# Nanobody design against bacterial formate dehydrogenase

Target, formate dehydrogenase: MSGAEPALTYEDEHLIAMAHQIAANMPVDQDVRERMAIHLRTFWTPVMRDRLGSLAIAHPEMVIDDVRDALQRANEGVRR

Starting nanobody, numbered sequentially along the chain: QVQLQESGGGLVQAGGSLRLSCAASGRSVSLMIVGWYRQAPGKERELVATILRSGSTNYADSVRGRFTIARDNAKNTVYLQMNSLNPEDTAVYYCNAIVFDSSTRTYLKYWGQGTQVTVSS

Structure prediction before any mutation:
């Protein structure tokens, strides 16, 4: 028997969905991970990035690789 | 209530294939984010594959190209097709699902009990 665990709020799922939609709208002929990282650094607050990072750790099944990698780049700073 | 039941594990020789099933009840699997995890003796549990509500999939690097996750809505089941198995794939495999619960207005996570996969050399 498996019981349910609380996972995330509706607002948390919305944050993930927003990140996924932004990544999906990037031009397919571009480096999506780099473009997404620039977007996150430029337009997302540190609080939003920290929250997305916490969600990606706690619920890795919910966050696609491109967004996870882009967030890591944004938090480490963009060199080029 | 959502329940998940894994099946399809067993003993297989290296190079072989197995298909694991995660049968869901209580809600349509089309409403779920479903992941397959595995845990080998002495190691941390790791995410192997995921399928989102959109049908988008992600794979761990160690299984990419060998494992395929797929959803069958008619059978309310998520499959993990595992090809070209090697002894390092030996583990207990678990499925989970994340599902919106309207009564609590939150997402809940459910786990199956696991199924053993053993790959002999």
């Amino acid at each position: 028997m498996s019981g349910a665990e609380p996972a995330l709020t509706y607002e948390d799922e919305h944050l993930i969905a927003m990140a996924h939609q932004i990544a999906a709208n990037m031009p397919v002929d571009q480096d999506v991970r780099e473009r997404m990282a620039i977007h996150l650094r430029t337009f997302w607050t540190p609080v939003m990035r920290d929250r997305l990072g916490s969600l990606a750790i706690a619920h890795p099944e919910m966050v696609i690789d491109d967004v996870r990698d882009a967030l890591q780049r944004a938090n480490e700073g963009v060199r080029r | 209530q959502v329940q998940l039941q894994e099946s399809g594990g067993g003993l297989v020789q290296a190079g072989g294939s197995l298909r694991l099933s995660c049968a869901a009840s209580g809600r349509s699997v089309s409403l779920m984010i479903v992941g397959w995890y595995r845990q080998a003796p002495g190691k941390e549990r790791e995410l192997v594959a995921t399928i989102l509500r959109s049908g988008s999939t992600n794979y761990a690097d160690s299984v990419r190209g060998r494992f395929t996750i797929a959803r069958d809505n008619a059978k309310n089941t998520v499959y993990l097709q595992m090809n070209s198995l090697n002894p390092e794939d030996t583990a207990v495999y678990y499925c989970n699902a994340i599902v919106f619960d309207s009564s609590t207005r939150t997402y809940l996570k459910y786990w199956g009990q696991g199924t053993q996969v053993t790959v002999s050399s």

All structures and binding outcomes here were computed rather than measured.

## Trial 1

Relative to the starting design, Arg53 to Ser in CDR2 was predicted to strongly disfavor complex formation. Arg53 had formed a salt bridge with target Glu13, which a short, neutral serine cannot reproduce. Losing that charge pair may explain why the variant could not be placed reliably on the target. Arg53 stayed.

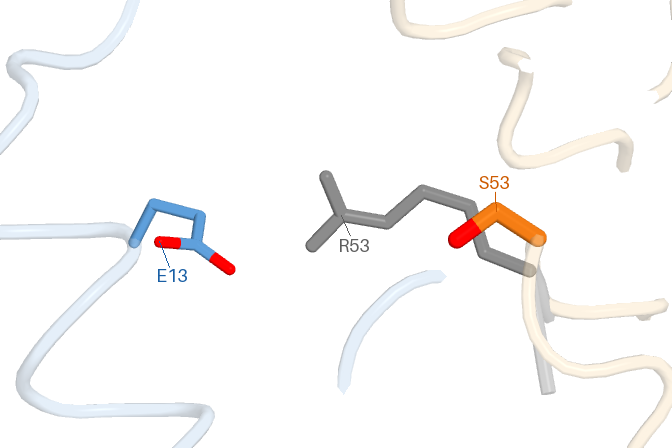
Arg53 to Ser near target Glu13, with the old side chain gray, the new one orange and target residues blue. Only one of the repeated predictions is pictured each time, with dashes for its possible hydrogen bonds; a bond that most other predictions lack is treated as absent in the text.

## Trial 2

Grafting Arg53 to Tyr and, in CDR3, Leu108 to Phe onto the working design greatly loosened its predicted grip. The original residues had paired with target Glu13 and rested against target Ala4, respectively. No dependable complex emerged. Removing the positive charge was again a plausible cause, although the substitutions were not separated. Neither was kept.

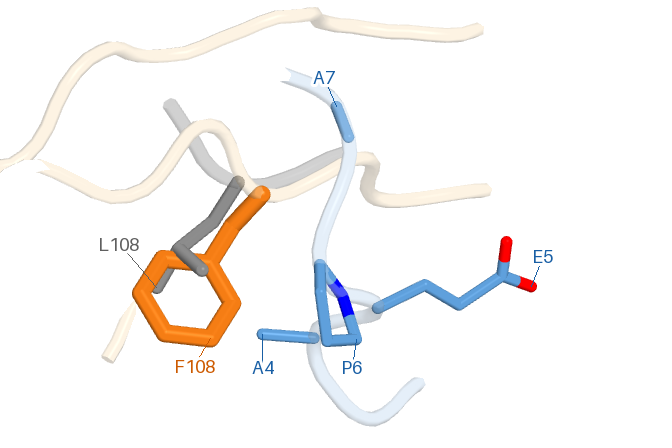
Leu108 to Phe, overlaid on the earlier design's pose, beside target Ala4 through Ala7.

## Trial 3

If Leu108 to Arg went ahead, the working design was expected to remain by far the better binder. Leucine had offered a nonpolar surface to the methyl group of target Ala4. Charged arginine probably suited that patch poorly, though its binding geometry was unresolved. Leu108 stayed.

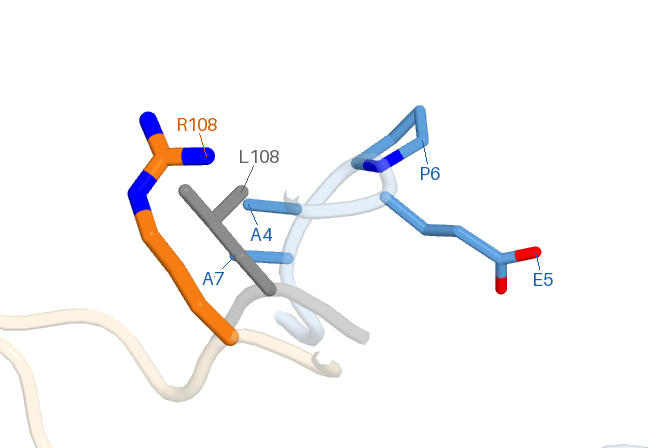
Leu108 to Arg beside target Ala4, Glu5, Pro6 and Ala7.

## Trial 4

The variant with Ile33 to Leu in CDR1 and Tyr110 to Phe in CDR3 showed sharply reduced predicted binding and was dropped. Ile33 had lain against target Glu61 and Met62, and Tyr110 against target Ala4. Altered branching or the missing hydroxyl might have mattered, but without a credible complex the contacts did not explain so large a loss.

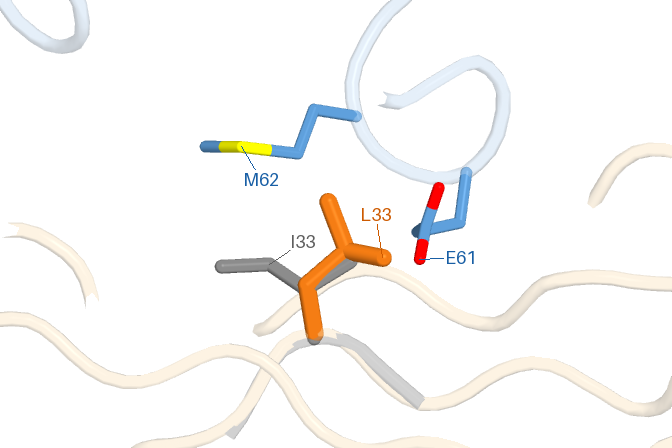
Ile33 to Leu, overlaid on the earlier design's pose, with target Glu61 and Met62.

## Trial 5

Modelling indicated that Ser56 to Arg in CDR2 strengthened the interface. Serine had made no lasting target contact, whereas arginine reached target Ile64 and formed a salt bridge with target Asp66. Its long aliphatic stem and positive tip appeared to suit this mix of nonpolar and acidic surface. Arg56 entered the working design.

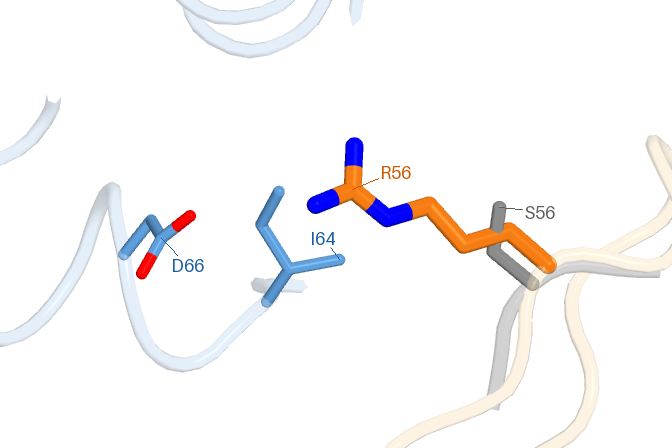
Ser56 to Arg with target Ile64 and Asp66.

## Trial 6

Relative to the working design, Asn58 to Ser in CDR2 with Phe100 to Gly in CDR3 was predicted to favor complex formation. Ser58 preserved the contact with target Ile64 and the hydrogen bond to the backbone of target Asp65, and also bonded to that aspartate's side chain.

Gly100 gave up most of phenylalanine's contact with target Tyr10, but binder Ser102 gained a backbone hydrogen bond there, perhaps because glycine let the loop adjust. Binder Leu52 also reached target Ile64, while binder Tyr107 lost its hydrogen bond to target Glu13 and binder Arg64 approached the like-charged target Arg33. Both substitutions were carried forward, their separate contributions unknown.

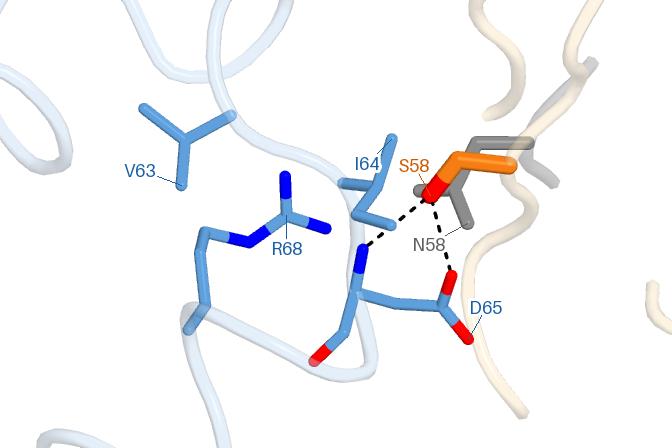
Asn58 to Ser with target Val63, Ile64, Asp65 and Arg68.

## Trial 7

Introducing Thr106 to Ile and Leu108 to Phe into CDR3 improved the working design's predicted grip. Threonine had only grazed target Leu8 through Tyr10, whereas isoleucine settled against target Pro6 and Thr9. Phe108 extended leucine's contact with target Ala4 across Glu5 and Pro6, and binder Asp101 gained a backbone hydrogen bond to target Tyr10.

Larger nonpolar side chains seemed to cover this target strand better, and both were kept. The presence of Phe108 here also pointed toward Arg53 to Tyr as the liability in trial 2.

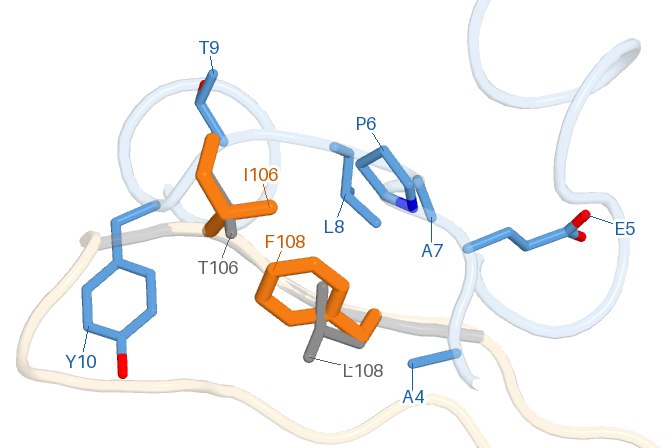
Thr106 to Ile and Leu108 to Phe along target Ala4 through Tyr10.

## Trial 8

If Arg56 to Ser and Phe108 to Arg were adopted, the variant was expected to fall far behind the working design. Neither new residue engaged the target consistently, so position 56 lost target Ile64 and position 108 lost target Ala4 through Pro6. Binder Ile106 also left target Pro6. Reduced packing at both sites probably outweighed a regained contact between binder Leu52 and target Met62. The pair was discarded.

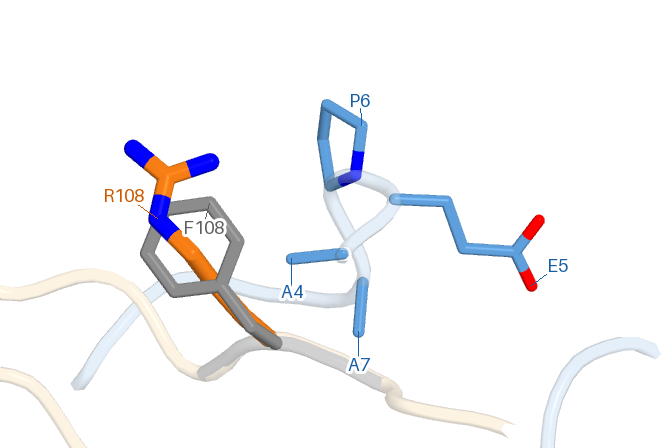
Phe108 to Arg beside target Ala4 through Ala7.

## Trial 9

The CDR2 variant with Thr50 to Ala and Ser58 to Asn showed essentially unchanged predicted binding. Alanine still touched target Glu61 but lacked threonine's hydrogen bond to its backbone. Asn58 exchanged serine's bond to the side chain of target Asp65 for a bond to the backbone of target Val63, retaining the Asp65 backbone bond. These small adjustments apparently cost little, and the working design stood.

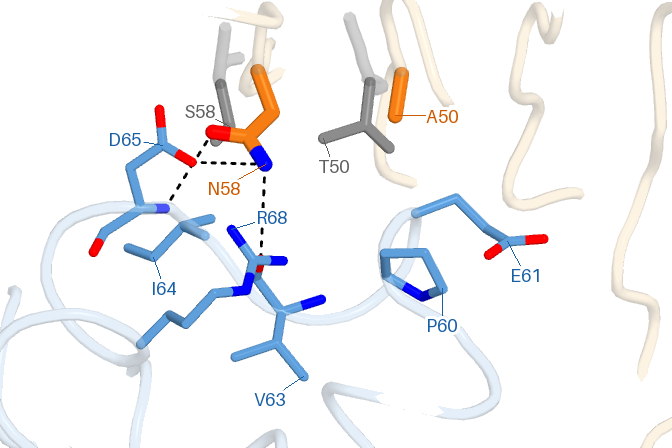
Thr50 to Ala and Ser58 to Asn with target Glu61, Val63, Ile64 and Asp65.

## Trial 10

Modelling indicated that Tyr107 to Asn with Tyr110 to His, both in CDR3, severely weakened the interface. Tyr107 had paired its backbone with target Ala7 and Leu8 while lying against Leu8, Tyr10 and Glu13. Tyr110 had contacted target Ala4. Smaller polar side chains may have supported this arrangement poorly, although the variant's placement was too uncertain to tell. Both tyrosines stayed.

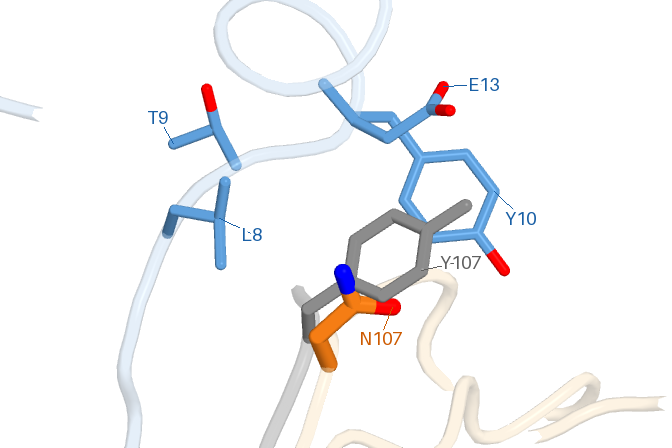
Tyr107 to Asn, overlaid on the earlier design's pose, with target Leu8, Thr9, Tyr10 and Glu13.

## Trial 11

Compared with the working design, Ser58 to Asp with Asn96 to Phe in CDR3 was predicted to strongly disfavor complex formation. Asp58 kept the backbone hydrogen bond to target Asp65 but brought a negative charge close to that acidic residue. Phe96 touched target Glu61 without replacing asparagine's hydrogen bond. Binder Ile33 and Tyr37 also lost packing against Glu61, and binder Leu47 left target Pro60. Repulsion, crowding and the missing bond were all plausible causes, and neither substitution was retained.

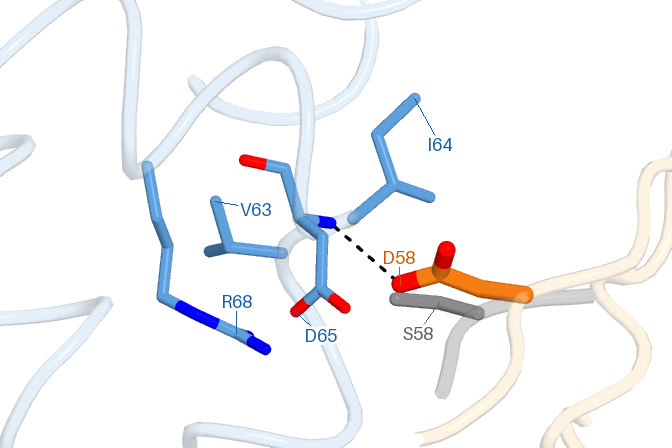
Ser58 to Asp with target Val63, Ile64, Asp65 and Arg68.

## Trial 12

Grafting Ile98 to Glu and Asp101 to Val into CDR3 greatly loosened the working design's predicted grip. Ile98 had rested against target Glu61 and Met62, and Asp101 had made a backbone hydrogen bond to target Tyr10. No trustworthy binding arrangement was found. Replacing nonpolar packing with a carboxylate near Glu61 could have caused repulsion, but valine might also have disturbed the loop. Both were dropped.

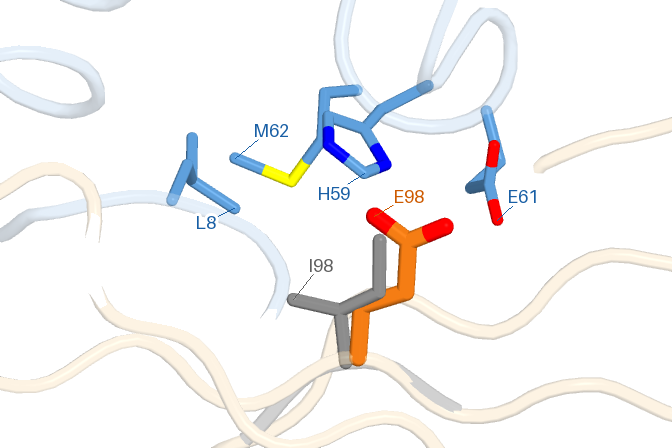
Ile98 to Glu, overlaid on the earlier design's pose, with target Leu8, His59, Glu61 and Met62.

## Trial 13

If Tyr107 to Phe and Phe108 to Gln went ahead, the working design was expected to remain much the better binder. Phe107 preserved the ring contacts but lost backbone pairing with target Ala7, and Gln108 found no stable partner. Binder Ile106 lost target Pro6 and Thr9, and binder Lys109 lost backbone pairing with target Glu5. The strands appeared to separate partly, possibly because position 108 had become polar, though the missing hydroxyl could have contributed. Neither change was kept.

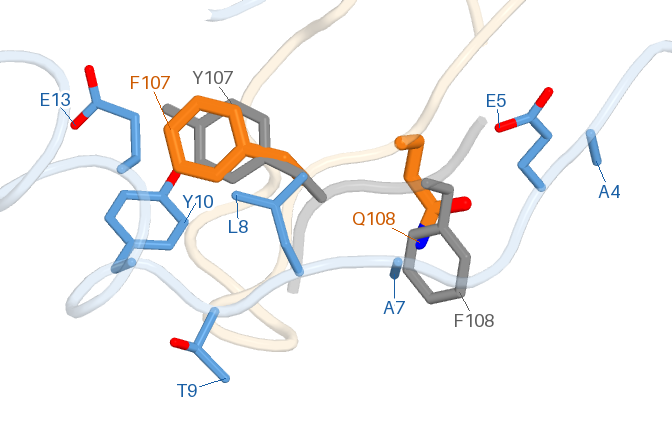
Tyr107 to Phe and Phe108 to Gln with target Ala4, Glu5, Ala7, Leu8, Tyr10 and Glu13.

## Trial 14

The variant with Arg56 to Ser and Phe108 to Gly showed greatly reduced predicted binding and was set aside. It removed the side chains that had covered target Ile64 and Ala4 through Pro6, and its position on the target was unresolved. Unlike trial 8, it put no charge at position 108, suggesting that losing the two large side chains was enough.

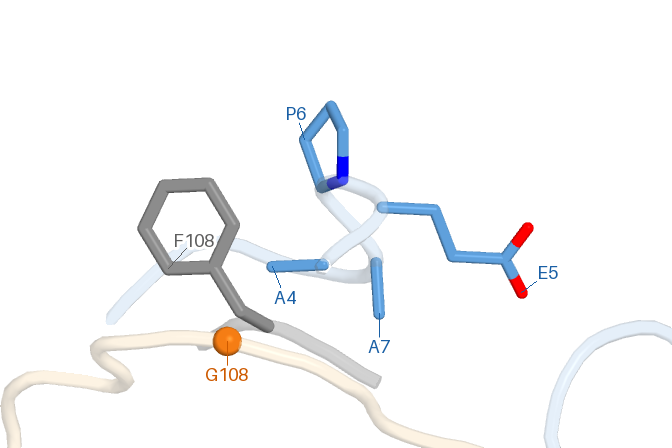
Phe108 to Gly, overlaid on the earlier design's pose, beside target Ala4 through Ala7.

## Trial 15

Modelling indicated that Thr50 to Ala alone left the interface about as strong. Alanine again kept contact with target Glu61 without the backbone hydrogen bond. Binder Ser58 lost its bonds to target Asp65, while binder Leu52 gained target Met62. The lost bonds seemed either dispensable or offset by packing. With no clear gain, Thr50 stayed.

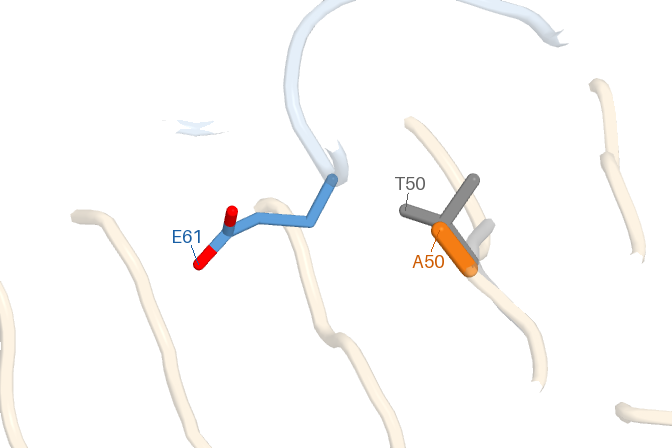
Thr50 to Ala beside target Glu61.

## Trial 16

Relative to the working design, Leu52 to Ile in CDR2 was predicted to leave complex formation largely unaffected. Isoleucine retained contact with target Ile64 and added target His20, while binder Ser58 traded its side-chain hydrogen bond with target Asp65 for packing. Either aliphatic shape appeared to fit, and Leu52 was retained.

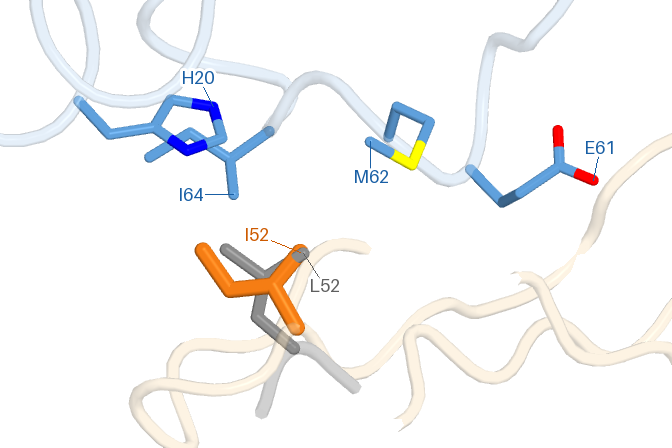
Leu52 to Ile with target His20, Glu61, Met62 and Ile64.

## Final design

The best design came from trial 7 and carried Ser56 to Arg, Asn58 to Ser, Phe100 to Gly, Thr106 to Ile and Leu108 to Phe. It was predicted to bind far better than the start, with a confidently modelled interface.

Final sequence: QVQLQESGGGLVQAGGSLRLSCAASGRSVSLMIVGWYRQAPGKERELVATILRSGRTSYADSVRGRFTIARDNAKNTVYLQMNSLNPEDTAVYYCNAIVGDSSTRIYFKYWGQGTQVTVSS

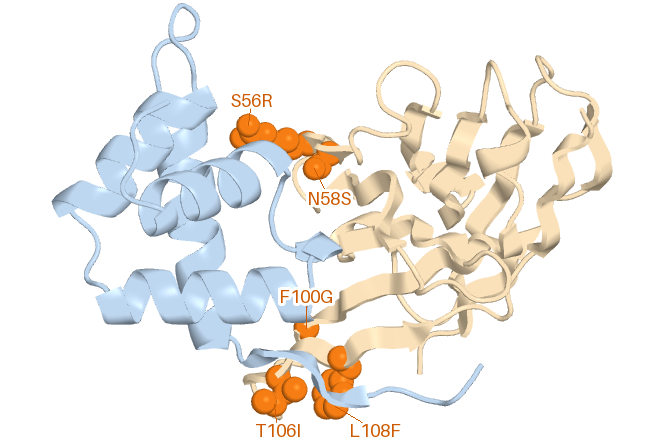
The final complex, with the target pale blue, the binder pale orange and side chains that differ from the start as orange spheres.

## What the target wants from a binder

The predictions favored a CDR3 that paired with the target's N-terminal strand through the backbones of binder Tyr107 and Lys109, and covered it with large nonpolar or aromatic side chains at positions 106 to 108. Every variant with Arg, Gln or Gly at 108 fared much worse, although only Arg was tested alone.

Around target Glu61, the favored arrangement combined hydrogen bonds from binder Tyr37 and Asn96, a salt bridge from Lys109, and aliphatic packing from Ile33, Leu47 and Ile98. In CDR2, the predictions favored Arg53 opposite target Glu13 and Arg56 against target Ile64, a contact that outlasted its salt bridge to Asp66. There was more latitude nearby: Thr or Ala at binder position 50, Leu or Ile at 52, and apparently Ser or Asn at 58.

The predictions argued against removing the charge at binder position 53. On the less certain evidence of paired substitutions, they also discouraged acidic residues at 58 or 98, a bulky ring at 96, and small polar replacements for the tyrosines at 107 and 110.